# A minibinder on an ankyrin repeat surface

The binder covers a surface of helices and loops, rich in tyrosines and acidic side chains, on an ankyrin repeat domain protein from Nitzschia inconspicua.

Target sequence: MASFGLGGGGNGNTQATGTTTTSAAMDASTPYVAAAEGNLQLLQESLKDVSVTSLKDEQSYTLLQAAASYGQIEILQYLLSQLDRDNNTNTFSSSSMSYINTADKDGDTALHYAYTAETARLLVEQAHINIHAVNAEGRTALQDKQHELEVYLEEEEDLEDDDEEAEILRALIQYLSSLSSQSS

Starting sequence of the 68-residue minibinder: MTEEVLRVVLSSEVGPENRKIGIKFYRKMKREGKPITKKDLEEFIEYLRKKKDVPEEVIKMYEEVLNQ

Co-folded model of the target and the binder:
């Protein structure tokens, strides 16, 4: 039985490659590792021929979500600089805003993933991310961080008053809370 | 073994909930300012086994790093 082939399968040549210079940059995970580690140079190299908005993993995890997850401010700023803006208003295009507001399979946006208050501030004030999006648990980013802190304090019963992880989360919650009082 | 752990955390096979657990582990280790040790990873794997909803496939991915 003959199968229908697209793209013309009559050329069986495999081109020999005579040079291998940056094989790590060709790995599909490399942009995500670069974003998570704050390695801007590696990120730029890995995105040389790739549109930022075309990269999502199977769970809809974006580079913006990855950079937010690890508090990588320089990476976040770079990613936003690569997105299209409307020439008339200098605001992000409709497609760029769709990317910024991407939710993963659990409904979490980059704001739900944000590690620090500084990360959240950048996403809200520069990217204009939707602060009202709810995830699969029905929680906004603020509500999700409040829940996260509650769980953390229950699991770590003997925490010191200056626990760094709790301090980071409290500062993040304080910033997010301030947005609700401002909009009202 | 820090980068190897990060590649598991970032794997699309992990899924969002298990990714978040891995993110928190990685962030904690980075705040301590040292490479992730074999003992750190062993303790994390034990923690994952105590959680009822972590798939065995995810735990195996971390175990593969441990046994390198």
């Amino acid at each position: 039985m003959a199968s229908f082939g697209l793209g013309g399968g009559g050329n069986g040549n495999t081109q020999a490659t005579g040079t291998t210079t940056t094989s790590a940059a060709m790995d599909a995970s490399t942009p995500y590792v670069a974003a998570a580690e704050g390695n801007l140079q590696l990120l730029q190299e890995s995105l040389k021929d790739v549109s930022v908005t075309s990269l999502k993993d199977e769970q809809s995890y974006t580079l913006l979500q990855a950079a937010a997850s690890y508090g990588q401010i320089e990476i976040l700023q770079y990613l936003l600089s690569q997105l299209d803006r409307d020439n008339n208003t200098n605001t992000f295009s409709s497609s760029s805003m769709s990317y910024i507001n991407t939710a993963d399979k659990d409904g979490d946006t980059a704001l739900h993933y944000a590690y620090t208050a500084e990360t959240a501030r950048l996403l809200v004030e520069q990217a204009h991310i939707n602060i009202h999006a709810v995830n699969a648990e029905g929680r906004t980013a603020l509500q999700d961080k409040q829940h996260e802190l509650e769980v953390y304090l229950e699991e770590e019963e003997d925490l010191e008053d200056d626990d760094e992880e709790a301090e980071i989360l409290r500062a993040l919650i304080q910033y997010l809370s301030s947005l609700s009082s401002q909009s009202s | 073994m820090t980068e190897e752990v990060l590649r598991v955390v970032l794997s699309s096979e992990v899924g969002p909930e298990n990714r978040k657990i891995g993110i928190k582990f990685y962030r904690k280790m980075k705040r301590e300012g040292k490479p992730i040790t074999k003992k750190d990873l062993e303790e994390f794997i034990e923690y994952l086994r105590k959680k009822k909803d972590v798939p065995e496939e995810v735990i195996k991915m971390y175990e593969e790093v441990l046994n390198q």

All structures and binding outcomes here are computational predictions, not measurements. Each design adds substitutions to the binder that is best so far, the incumbent, and is compared with it.

## Helix 2 and the target's tyrosines

R19V+R27V is predicted to be strongly unfavorable for binding. In the incumbent, R19 forms a salt bridge with target D57 and rests against target Y61, while R27 hydrogen-bonds to the backbone of target S69 and lies on target Y115. Valine is short and nonpolar, which may explain why no reliable pose emerges.

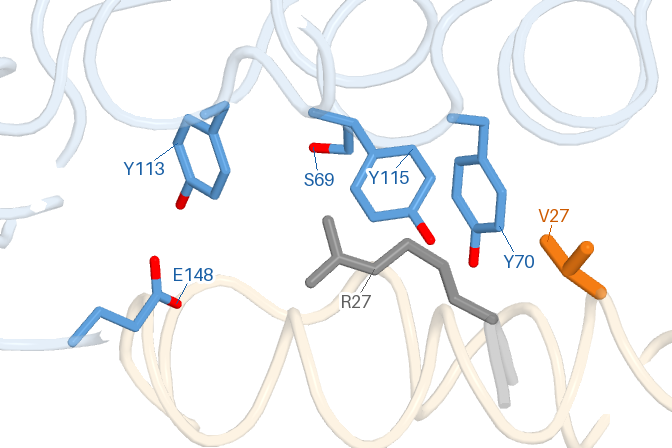
R27V near target S69, Y113 and Y115, with the old side chain gray, the new one orange and target residues blue. Dashes in these pictures mark polar contacts in a single prediction; the description keeps to bonds found in a majority of the models.

In silico, I23L+R27Y should sharply lower affinity. I23 normally nestles among target S69, Y70 and Y113. Leucine branches differently, and tyrosine lacks the charge and flexibility of R27. The variant's placement is again uncertain, so neither substitution can be singled out.

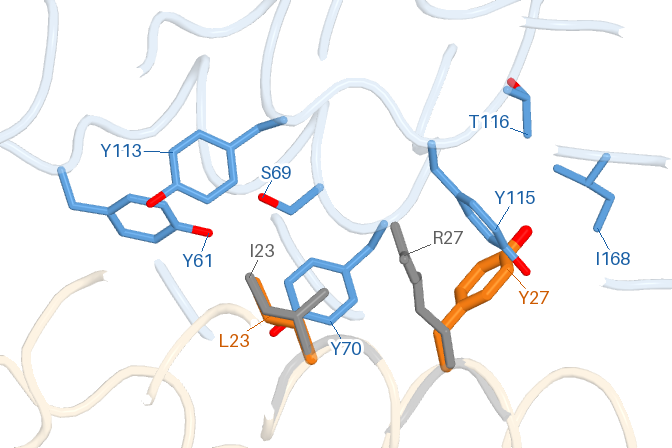
I23L+R27Y laid onto the earlier pose, near target S69, Y70, Y113 and Y115.

The E17H+I23F+Y26H variant is expected to bind far more weakly than the incumbent. H17 removes a negative charge near target D106, F23 keeps the isoleucine's partners and adds target Y61, and H26 adds a hydrogen bond to target Y70. These apparent gains do not explain the result, although the pose shifts, possibly to accommodate phenylalanine. The starting design remains the incumbent.

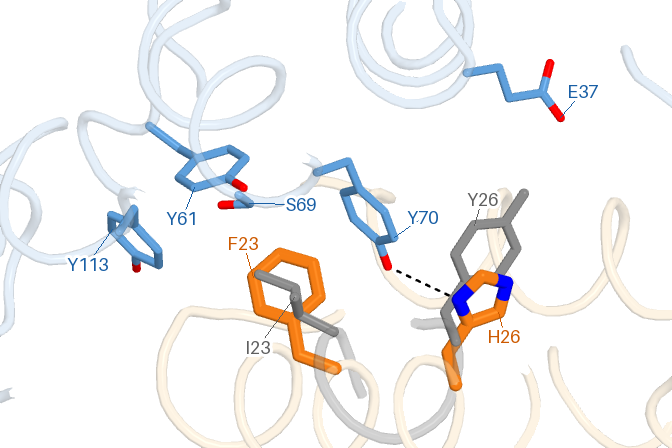
I23F and Y26H beside target Y61, S69, Y70 and Y113.

## Helix 1 and the start of helix 2

For E3R+E17K, the predicted effect on binding is favorable. Both glutamates sat near like charges, E3 by target E37 and E17 by target D106. In a shifted pose, R3 forms a salt bridge with target E37 and contacts target V33, while K17 only grazes target D106. Relief of repulsion is a plausible cause, though the two contributions are not separated. This design becomes the incumbent.

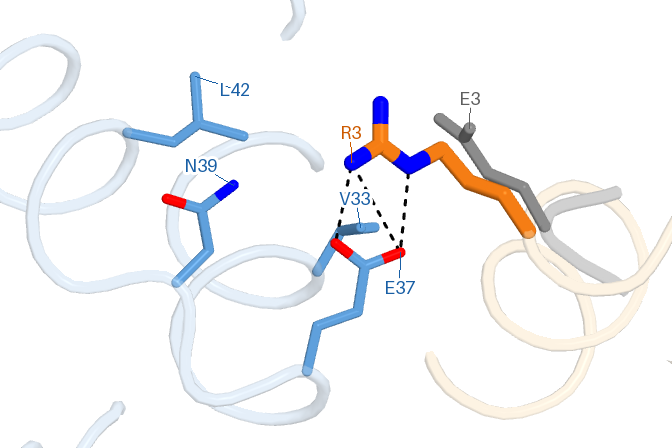
E3R beside target V33 and E37.

By computation, R3K+V9W should greatly reduce affinity. K3 still touches target V33 but loses the salt bridge to target E37. Where V9 hardly reached target Y70, W9 stacks against it and forms a hydrogen bond. However, binder L6 loses that tyrosine and binder S12 loses target D57, so the large ring may displace existing contacts.

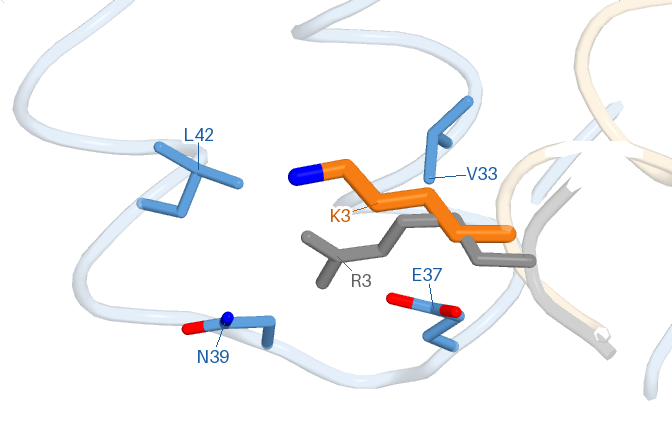
R3K near target V33 and E37.

The R3K+S12V+K17L variant is predicted to bind much less strongly than the incumbent. Here K3 keeps the bridge to target E37 but leaves target V33, and L17 finds no lasting partner. V12, in the loop after helix 1, gives up the serine's contact with target D57 and its backbone hydrogen bond to target Q59. As the pose shifts, binder P16 leaves target Q59 and D104. New contacts, including a bridge from binder R19 to target D104, apparently do not compensate.

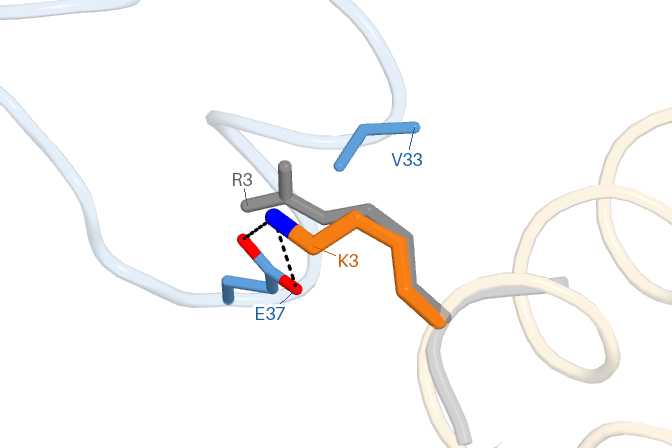
R3K near target V33 and E37, with the old binder laid onto the new pose.

V9I+K50R has essentially no effect on predicted binding. I9 only brushes target Y70, as valine did, and position 50 in helix 3 makes no stable target contact with either side chain. These conservative substitutions are not carried forward.

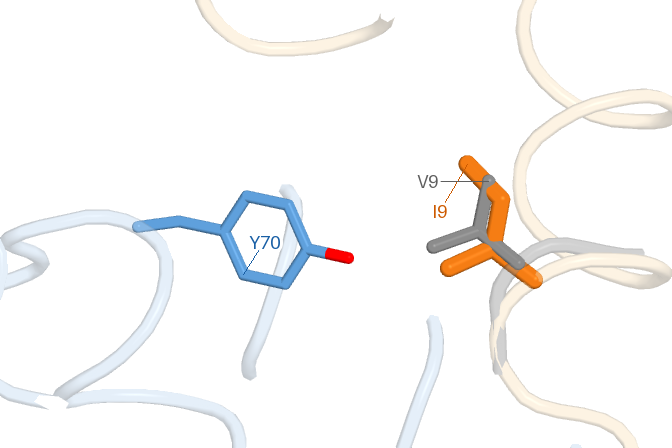
V9I near target Y70.

In the model, R7A+P16Y+K24H should lower affinity substantially. A7 abandons the arginine's salt bridge to target D27, hydrogen bond to target S29 and contact with target V33. Y16 trades the proline's contacts with target Q59 and D104 for target D108, keeping D106. H24 stays against target E148 and adds hydrogen bonds to it and target E165. The pose moves and binder S12 again loses its bond to target Q59, suggesting that this loop's seating matters.

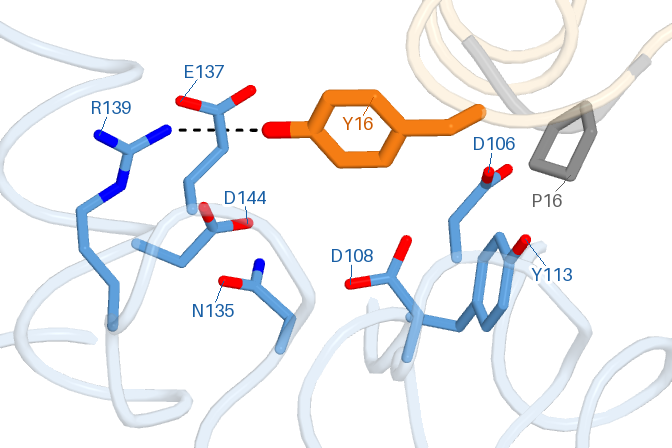
P16Y beside target D106 and D108.

## The flanks and center of the interface

For L6A+R31F, modelled binding is far weaker than the incumbent's. L6 spans target V33, A36, E37 and Y70, whereas alanine reaches only V33. At the other flank, F31 touches target E164 but lacks the arginine's hydrogen bond to target Y115 and salt bridge to target E165. Lost nonpolar packing, lost polar pairing or both could be responsible.

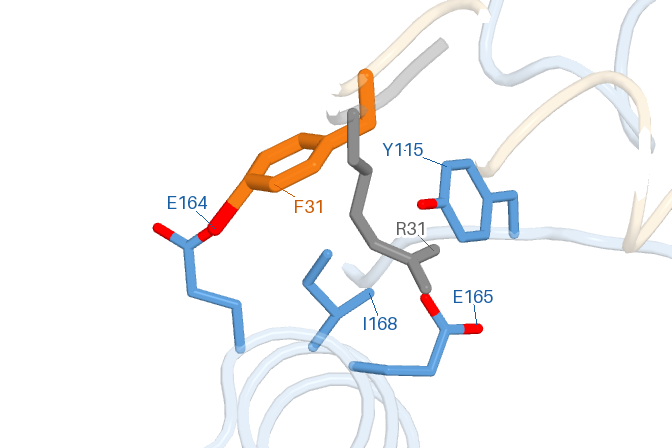
R31F near target Y115, E164 and E165.

K17E+N18D is computed to be highly unfavorable for binding. E17, like the lysine, only skims target D106, and neither N18 nor D18 holds a target contact. Direct contacts therefore explain little. The added negative charge probably opposes the target's acidic loop around D106, since electrostatic repulsion acts without touching.

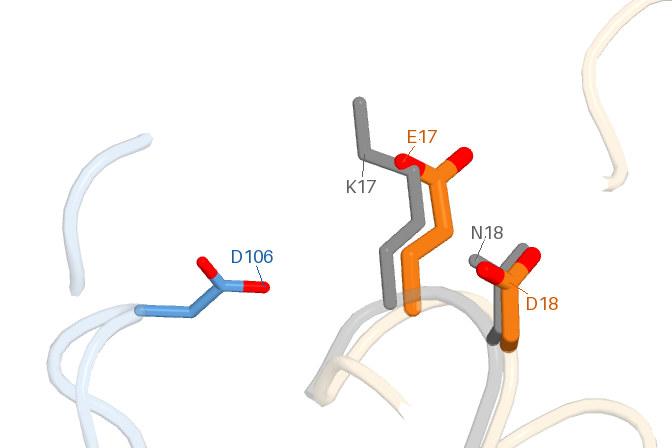
K17E and N18D near target D106.

In silico, R3N+K20Y+I23Y should cause a large drop in affinity. Asparagine cannot replace the salt bridge from R3 to target E37. K20 had paired with target D108 and lain against target Y113, and tyrosine removes its charge. Y23 puts a larger ring in the isoleucine's site. No dependable pose results, leaving the individual effects unresolved.

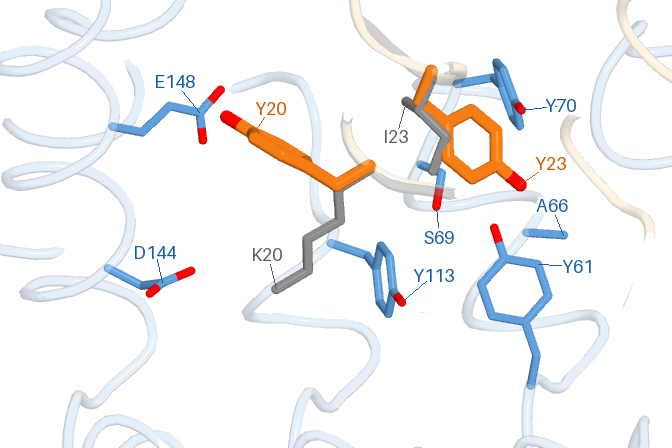
K20Y and I23Y laid onto the earlier pose, near target S69, Y70 and Y113.

The Y26L+R27K variant is expected to bind much more weakly than the incumbent. L26 still contacts target Y70. K27 retains target S69 and Y115 but drops the arginine's hydrogen bond to the backbone of target Y113, and binder I23 loses target S69. These modest changes only partly explain the result; the flat aromatic and guanidinium groups may fit this tyrosine-rich region better. E3R+E17K remains the incumbent.

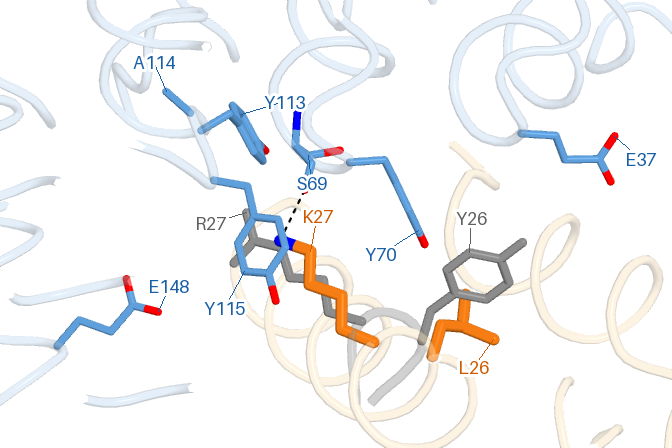
Y26L and R27K beside target S69, Y70, Y113 and Y115.

## From helix 1 to the far end of helix 2

For L10A+G15P+K38R, the prediction for binding is favorable. A10 keeps target Y32 and exchanges target V33 for S29. P15, like glycine, scarcely meets target Q59, and position 38 in helix 3 stays off the interface. Binder R27 gains a salt bridge to target E165 while releasing the backbone of target Y113. Proline may stiffen the loop and alanine may ease the fit, but neither is tested alone. This design becomes the incumbent.

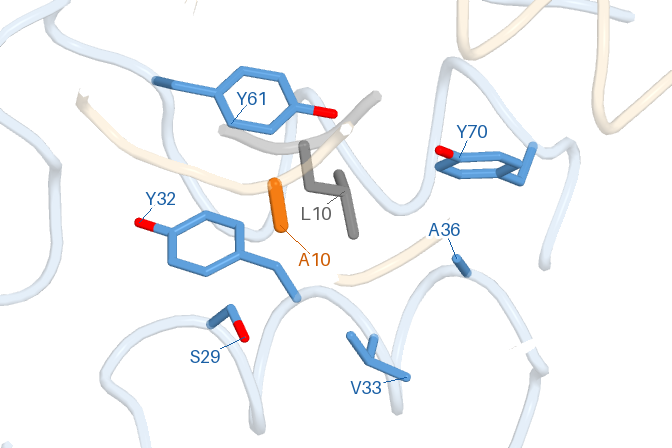
L10A beside target S29, Y32 and V33.

In silico, E4K+R31N should leave affinity about unchanged. Position 4 has no persistent target contact before or after. In a shifted pose, N31 keeps the hydrogen bond to target Y115 but loses target E164 and E165. The arginine's salt bridge thus seems dispensable in this background. The incumbent stands.

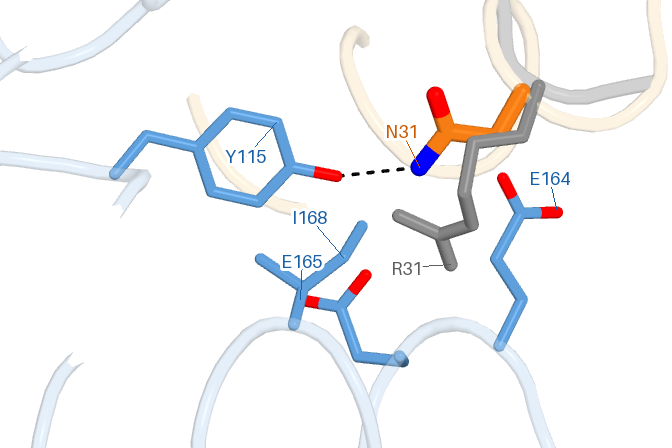
R31N near target Y115, E164 and E165.

The K30A+K50R variant is predicted to bind about as strongly as the incumbent. Neither position, in helices 2 and 3 respectively, engages the target steadily with its old or new side chain. Added packing by binder R3, R7 and R27 brings no evident benefit, and the substitutions are not kept.

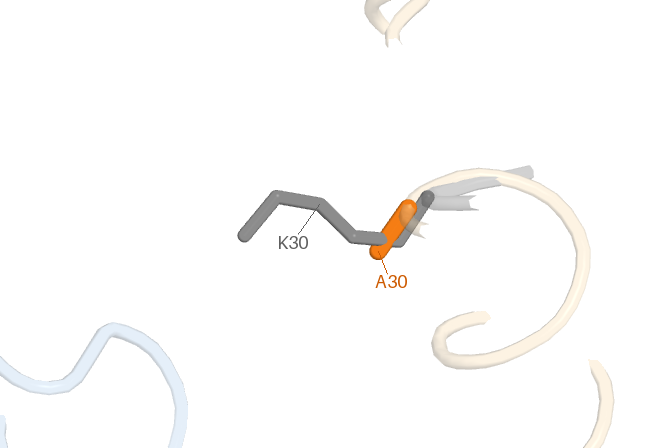
K30A, with no target residue close enough to be drawn.

## The interface as a whole

The best design carries E3R+L10A+G15P+E17K+K38R. It is predicted to bind better than the starting design, with a confidently modelled interface.

Final sequence: MTREVLRVVASSEVPPKNRKIGIKFYRKMKREGKPITRKDLEEFIEYLRKKKDVPEEVIKMYEEVLNQ

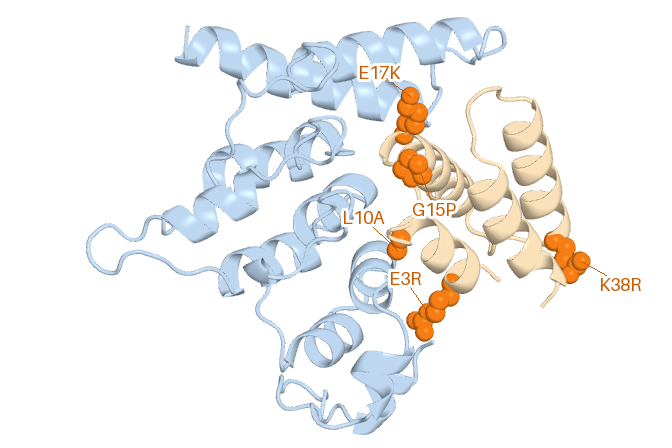
The final complex, with the target pale blue, the binder pale orange and side chains that differ from the start as orange spheres.

Because substitutions came in groups, preferences at individual positions are inferences. The predictions favor positive side chains facing the target's acids: binder R3 at E37, K17 near D106, R19 at D57, K20 at D104, D106 and D108, and K24 at E148. They also favor binder L6 across target V33, A36 and Y70, I23 among target S69, Y70 and Y113, and Y26 against target Y70. Binder R27 links target S69, Y115 and E165, while binder S12 and P16 seat against the target loop at Q59.

Binder position 10 can be small, and position 31 accepts a shorter polar side chain that still hydrogen-bonds to target Y115. The predictions argue against acidic residues near target E37 or D106, against replacing R27, and against large rings at binder positions 9, 16 and 23, even when they add contacts.